# Editing a minibinder against a DUF4377 protein

The target is a DUF4377 domain-containing protein from Bacteroidota.

Target sequence: MKTLITLFTLLSFVFVKDQETLSIKATFFGHEEGFYYFTDFNDNSFFFEGVEAAAKEKFDLTKKSFIGKKFNITYKIETTKGEYGEEYYASIIVDLVMLE

Starting binder sequence: SEELERLLEEVAEIIERMPREELREIGRRIPEEVKGGQVRAILEVLARSENPELREAAEKLLALVREEGAPIRSPRFMRAIRRILAAQ

In silico complex, binder last:
């Protein structure tokens, strides 16, 4: 698995949509200072740093009423620029489906 | 818990003081699929750090996270993690 991941920049895996987006099911715990906090059902914490427009139209996670709600979260990991031009990896929500 | 918040602050403070080269080495150990924010997996890497101050603090934090299962909501801690996640 690590060997495949190490080589994916040279292989067609970069072009496969499943490798560009990832999916988890998690409970929303709030938004603060640009971070969107979730915890999955194994108590793993995740933080996201952005929400694409299509997902934001479905659910505006800056609203407190969504705290405690469960979602299927589709996200991507991309390089992003900080305020001073530094580049870092960030998770960006591309879709949200509220779970029962 | 107050103990969770204290440990998050301690780990963040240690990372904030670390040299860029040391942070870059840690970042290289984080798998690509985890780099976007799987906190427990990142803590497991920190708990194996060659920096004894970071390792000890991260070990305590990881143990508490596993025991309590509480959500982590610390902007300072996440900003510190961001420094480790800097693109190479």

All structures and effects on binding described here are computed predictions, not measurements.

1. What does E32V do in the binder's helix 2? Predicted binding is essentially unchanged. Glu32 only grazes target Ile77 and Tyr89, and valine grazes Ile77 alone, so little contact is at stake. The starting design remains the current lead.

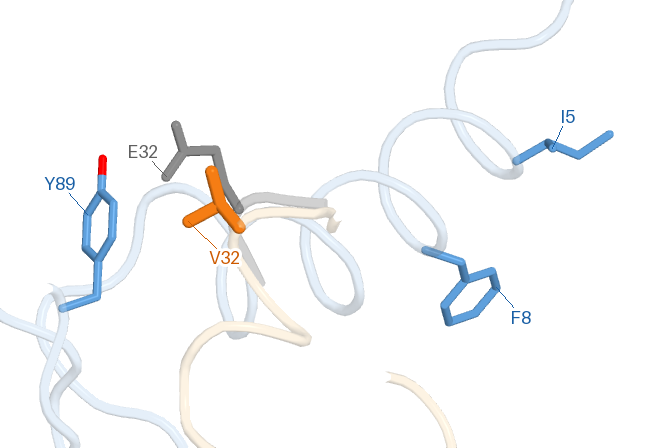
E32V is shown with target Ile5, Phe8 and Tyr89, with the old side chain gray, the new one orange and target residues blue. Each close-up shows one of several predicted models, with close polar atoms joined by dashes; the description keeps to bonds found in a majority of the models.

2. How does M78F, in helix 5, fare? Predicted affinity stays about the same, and the candidate is set aside. Both side chains rest against target Phe35, Tyr37 and Phe47. Gains and losses elsewhere may cancel: binder Glu32 and Ala86 gain packing, while Pro75 and Ile81 lose some and Leu85 loses a backbone hydrogen bond to target Tyr89.

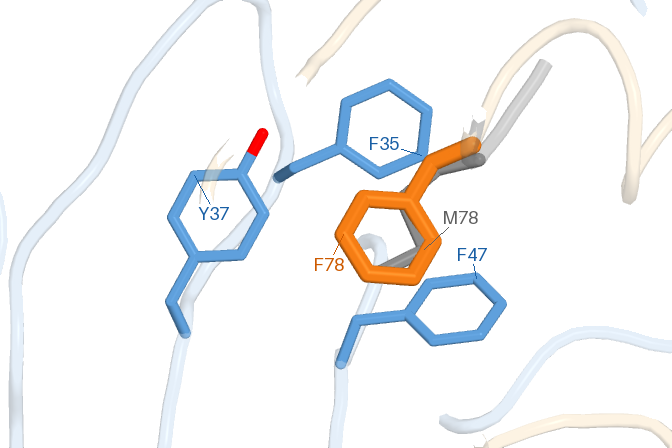
M78F is shown with target Phe35, Tyr37 and Phe47.

3. What if M78F is paired with the loop edit I72V? The pair is predicted to strengthen binding and becomes the current lead. Val72 keeps isoleucine's packing and backbone hydrogen bond to target Ser45, and Phe78 meets the same aromatic cluster as methionine. Binder Arg82 gains a hydrogen bond to target Tyr88, while Val39 and Ile81 come off target Phe47. Since M78F alone is neutral, the two edits may work together.

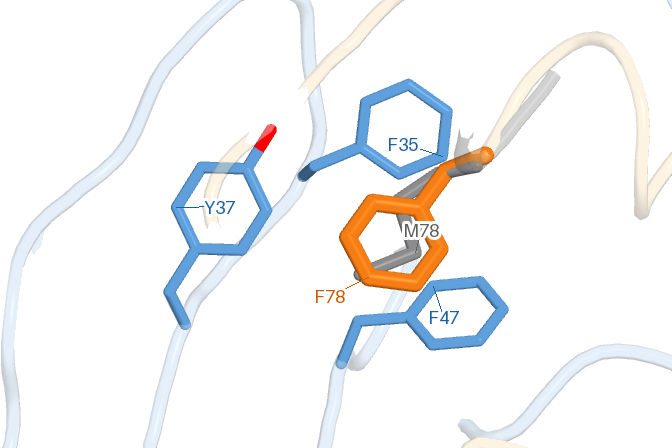
M78F, one of the paired edits, appears beside target Phe35, Tyr37 and Phe47.

4. What follows from E32K in helix 2 together with R82P in helix 5? Predicted affinity is far lower, and both are dropped. Lys32 settles against target Tyr89. Pro82 still meets target Tyr88 but lacks arginine's hydrogen bond to it, its packing with target Phe35 and its salt bridge to target Glu49. Proline may also strain the helix, although this candidate cannot separate the two edits.

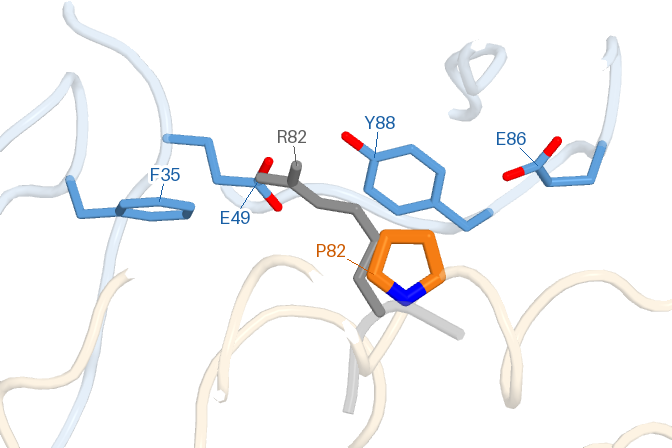
R82P is shown with target Phe35, Glu49, Glu86 and Tyr88.

5. How does helix 5 respond to F78W? The edit is computed to be strongly unfavorable, so Phe78 stays. Tryptophan contacts the same target Phe35, Tyr37 and Phe47, but the backbone hydrogen bond between binder Gly37 and target Phe47 disappears. The larger ring may push the binder's loop away from that strand.

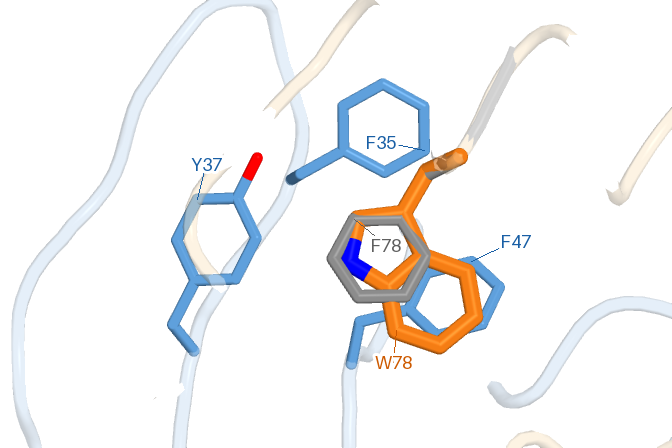
F78W is drawn against target Phe35, Tyr37 and Phe47.

6. What does G37A do in that loop? It leaves predicted binding about the same, and Gly37 is retained. Alanine preserves the backbone hydrogen bond to target Phe47 and adds contact with target Phe46. There seems to be room for a methyl group, but little to gain from it.

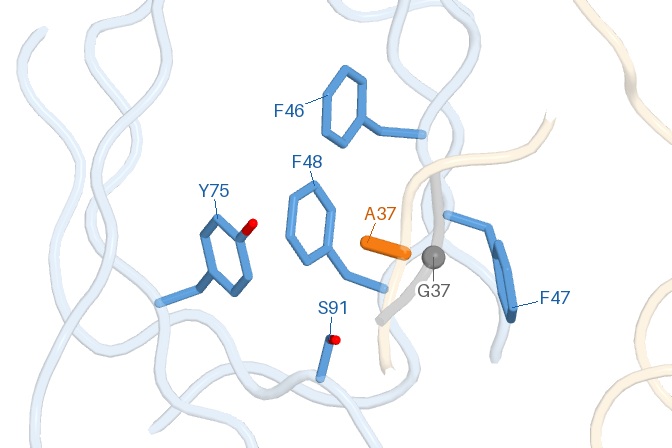
G37A is shown with target Phe46, Phe47, Phe48, Tyr75 and Ser91.

7. What is the effect of the loop edit V72A? It is predicted to weaken binding greatly and is discarded. Valine's packing and backbone hydrogen bond to target Ser45 give way to glancing contact with Ser45 and target Tyr37. Binder Gly37 also loses its bond to target Phe47, and Pro75 comes off target Phe35. Bulk at position 72 probably helps seat the surrounding backbone.

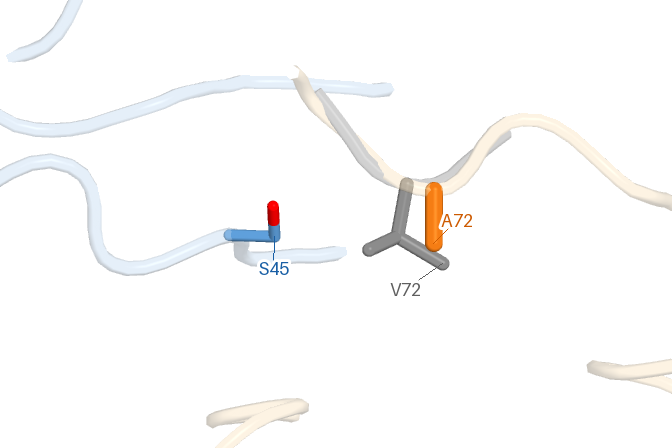
V72A appears beside target Ser45.

8. Does E32H, in helix 2, make a difference? Predicted affinity hardly moves, and the current lead stands. Histidine lies against target Ile77 and Tyr89, which glutamate only brushes. Taken with E32V, this suggests that closer contact from this position counts for little.

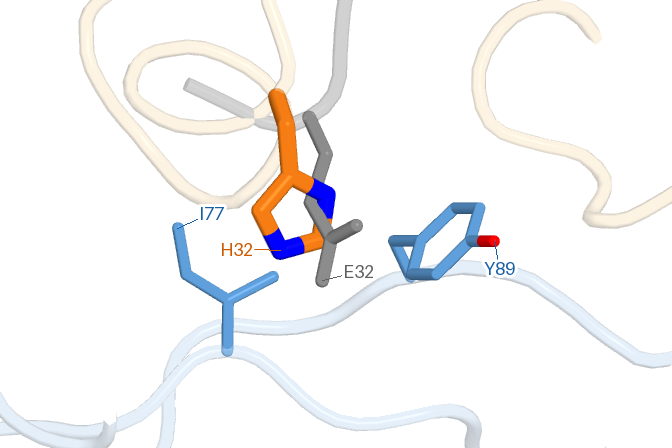
E32H is shown with target Ile77 and Tyr89.

9. How does K35N fare in the loop after helix 2? Predicted binding is improved, making this candidate the current lead. Lys35 skims target Leu22 and Tyr75, whereas Asn35 skims target Ile77. A short, neutral side chain may suit the loop, but these faint contacts do not explain the gain.

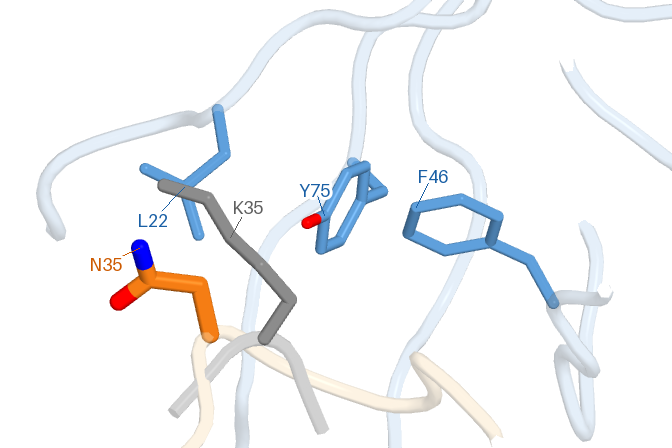
K35N is drawn with target Leu22, Phe46 and Tyr75.

10. What happens when F78M restores methionine to helix 5? Predicted affinity is lower, so Phe78 is kept. Methionine still reaches target Phe35, Tyr37 and Phe47, and binder Val39 regains contact with that Phe47. A rigid phenyl ring may fit the aromatic cluster better, though the neutral result of candidate 2 suggests that this depends on the rest of the binder.

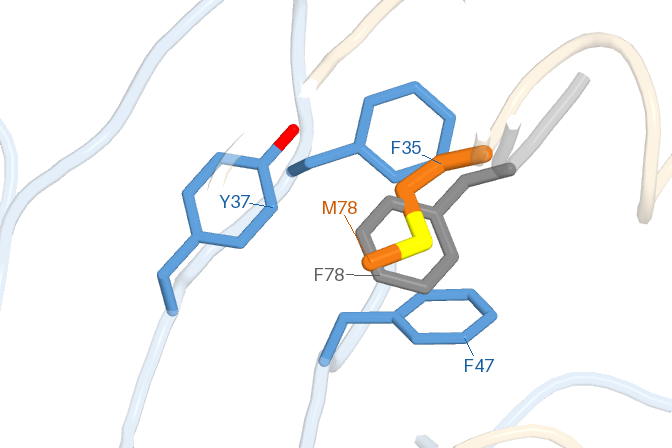
F78M is shown with target Phe35, Tyr37 and Phe47.

11. What comes of the loop edit G69K? It is predicted to impair binding and is not kept. Lysine rests against target Asp43, which glycine scarcely reaches, but forms no salt bridge. The added contact does not explain the loss; perhaps the loop benefits from glycine's backbone freedom.

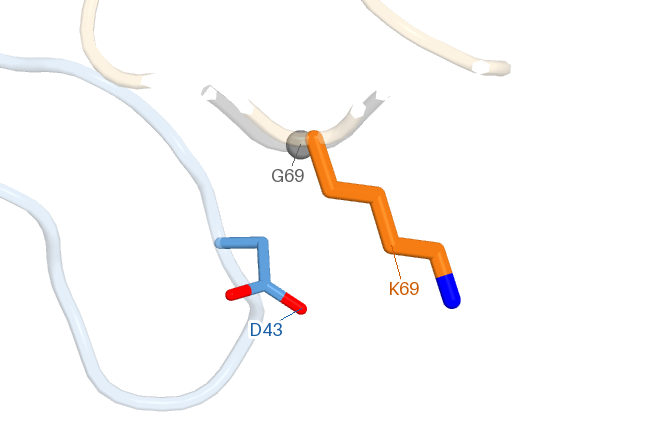
G69K appears beside target Asp43.

12. How do the loop edit N35E and the helix 5 edit P75I fare together? The combination is computed to be unfavorable, and neither is carried forward. Glu35 replaces a faint touch on target Ile77 with packing against target Tyr89 and a backbone hydrogen bond to target Ser91. Ile75 keeps target Glu32 but trades target Glu33 for Phe35 and Tyr37. Binder Val39 and Ile81 also gain contact with target Phe47. The extra contacts leave the loss unexplained, and neither edit can be singled out.

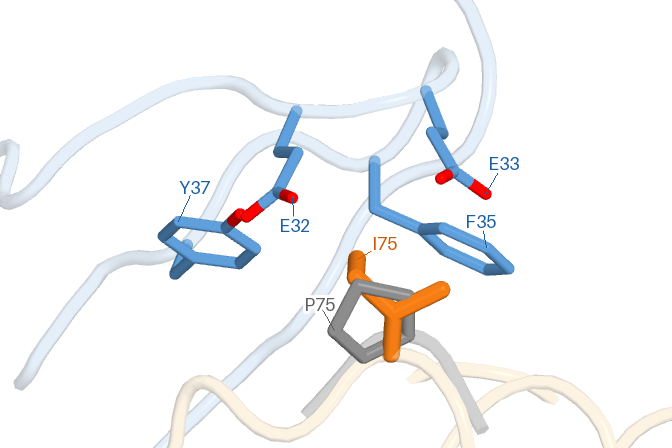
P75I is shown with target Glu32, Glu33, Phe35 and Tyr37.

13. What does V39T do in helix 3? Predicted binding is sharply reduced, so Val39 stays. Both residues pack against target Ser45 and pair with its backbone, and binder Asn35 gains contact with target Tyr89, so the contacts offer no clear cause. Threonine replaces a methyl with a hydroxyl, which may be costly to shield from water.

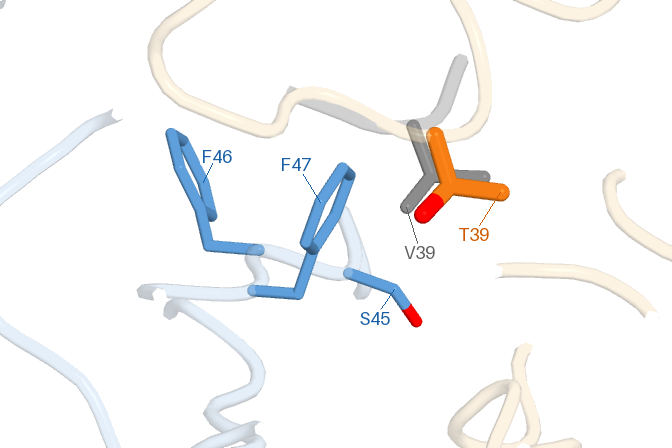
V39T is drawn with target Ser45, Phe46 and Phe47.

14. What is the result of P31V in helix 2? Predicted affinity is higher, and the candidate becomes the current lead. Pro31 has no lasting contact with the target, whereas valine sits against target Tyr89. Covering that ring with a nonpolar side chain is a plausible source of the gain.

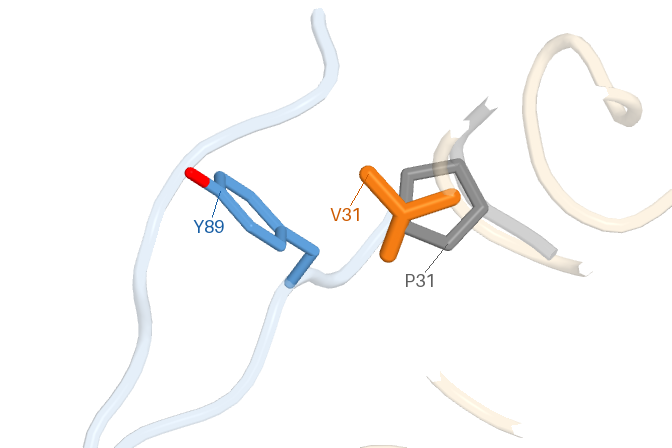
P31V appears beside target Tyr89.

15. How does R82I fare in helix 5? Predicted binding is about unchanged, and Arg82 is retained. Isoleucine packs against target Phe35, Glu49 and Tyr88 without arginine's salt bridge or hydrogen bond, and binder Ile42 loses contact with target Phe47. Those polar bonds thus seem replaceable by packing, so their loss alone is unlikely to explain candidate 4.

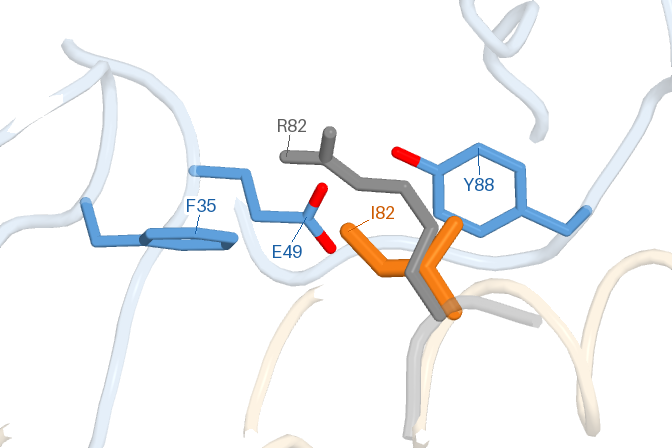
R82I is shown with target Phe35, Glu49 and Tyr88.

16. What if V72I returns isoleucine to its loop? The edit is computed to be roughly neutral, so Val72 stays. Both residues keep the packing and backbone hydrogen bond to target Ser45. Whatever valine contributes in candidate 3, either branched side chain appears to serve in this background.

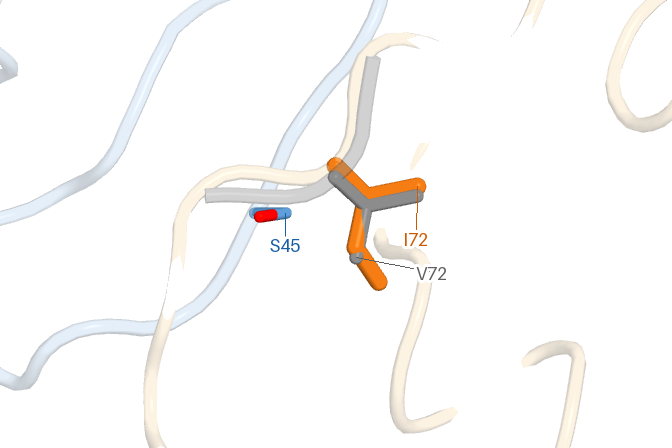
V72I is drawn with target Ser45.

The best design overall is candidate 14, which carries P31V, K35N, I72V and M78F. Its predicted binding is far better than that of the start, and its interface is modelled with confidence.

Final binder sequence: SEELERLLEEVAEIIERMPREELREIGRRIVEEVNGGQVRAILEVLARSENPELREAAEKLLALVREEGAPVRSPRFFRAIRRILAAQ

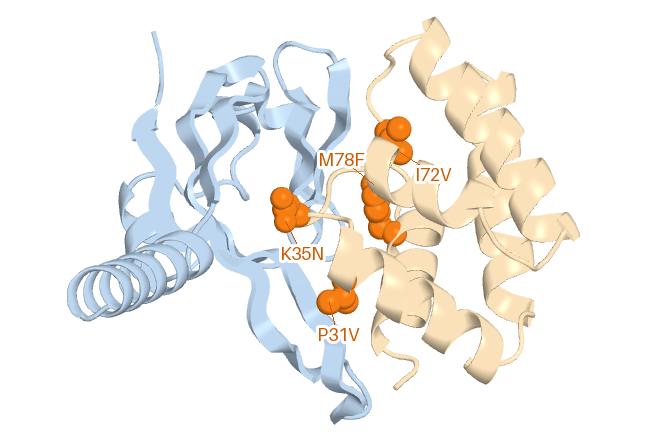
The final complex is shown with the target pale blue, the binder pale orange and the side chains that differ from the start as orange spheres.

The predictions favor a binder that hydrogen-bonds through its backbone to the target strand bearing Ser45 and Phe47, using binder Gly37, Val39 and Val72. Position 37 accepts glycine or alanine, position 39 prefers nonpolar valine to threonine, and position 72 needs the bulk of valine or isoleucine. Nearby, binder Gln38, Arg40, Ile42, Pro71 and Arg73 add contacts, though no edit tests them.

The target's aromatic residues supply much of the remaining interface. The favored binder places Phe78 on target Phe35, Tyr37 and Phe47, Val31 on target Tyr89, and arginine or isoleucine at position 82 against target Phe35 and Tyr88. Asparagine is preferred to lysine at binder position 35, where the final model shows a backbone hydrogen bond to target Tyr75. Binder Pro75 lies against target Glu32 and Glu33, and the untested Arg79 forms a salt bridge with the latter.

The predictions argue against tryptophan at binder position 78, alanine at 72, threonine at 39 and lysine at 69. They also disfavor E32K with R82P and N35E with P75I, each judged only as a pair. Added contacts alone are a poor guide to higher predicted affinity.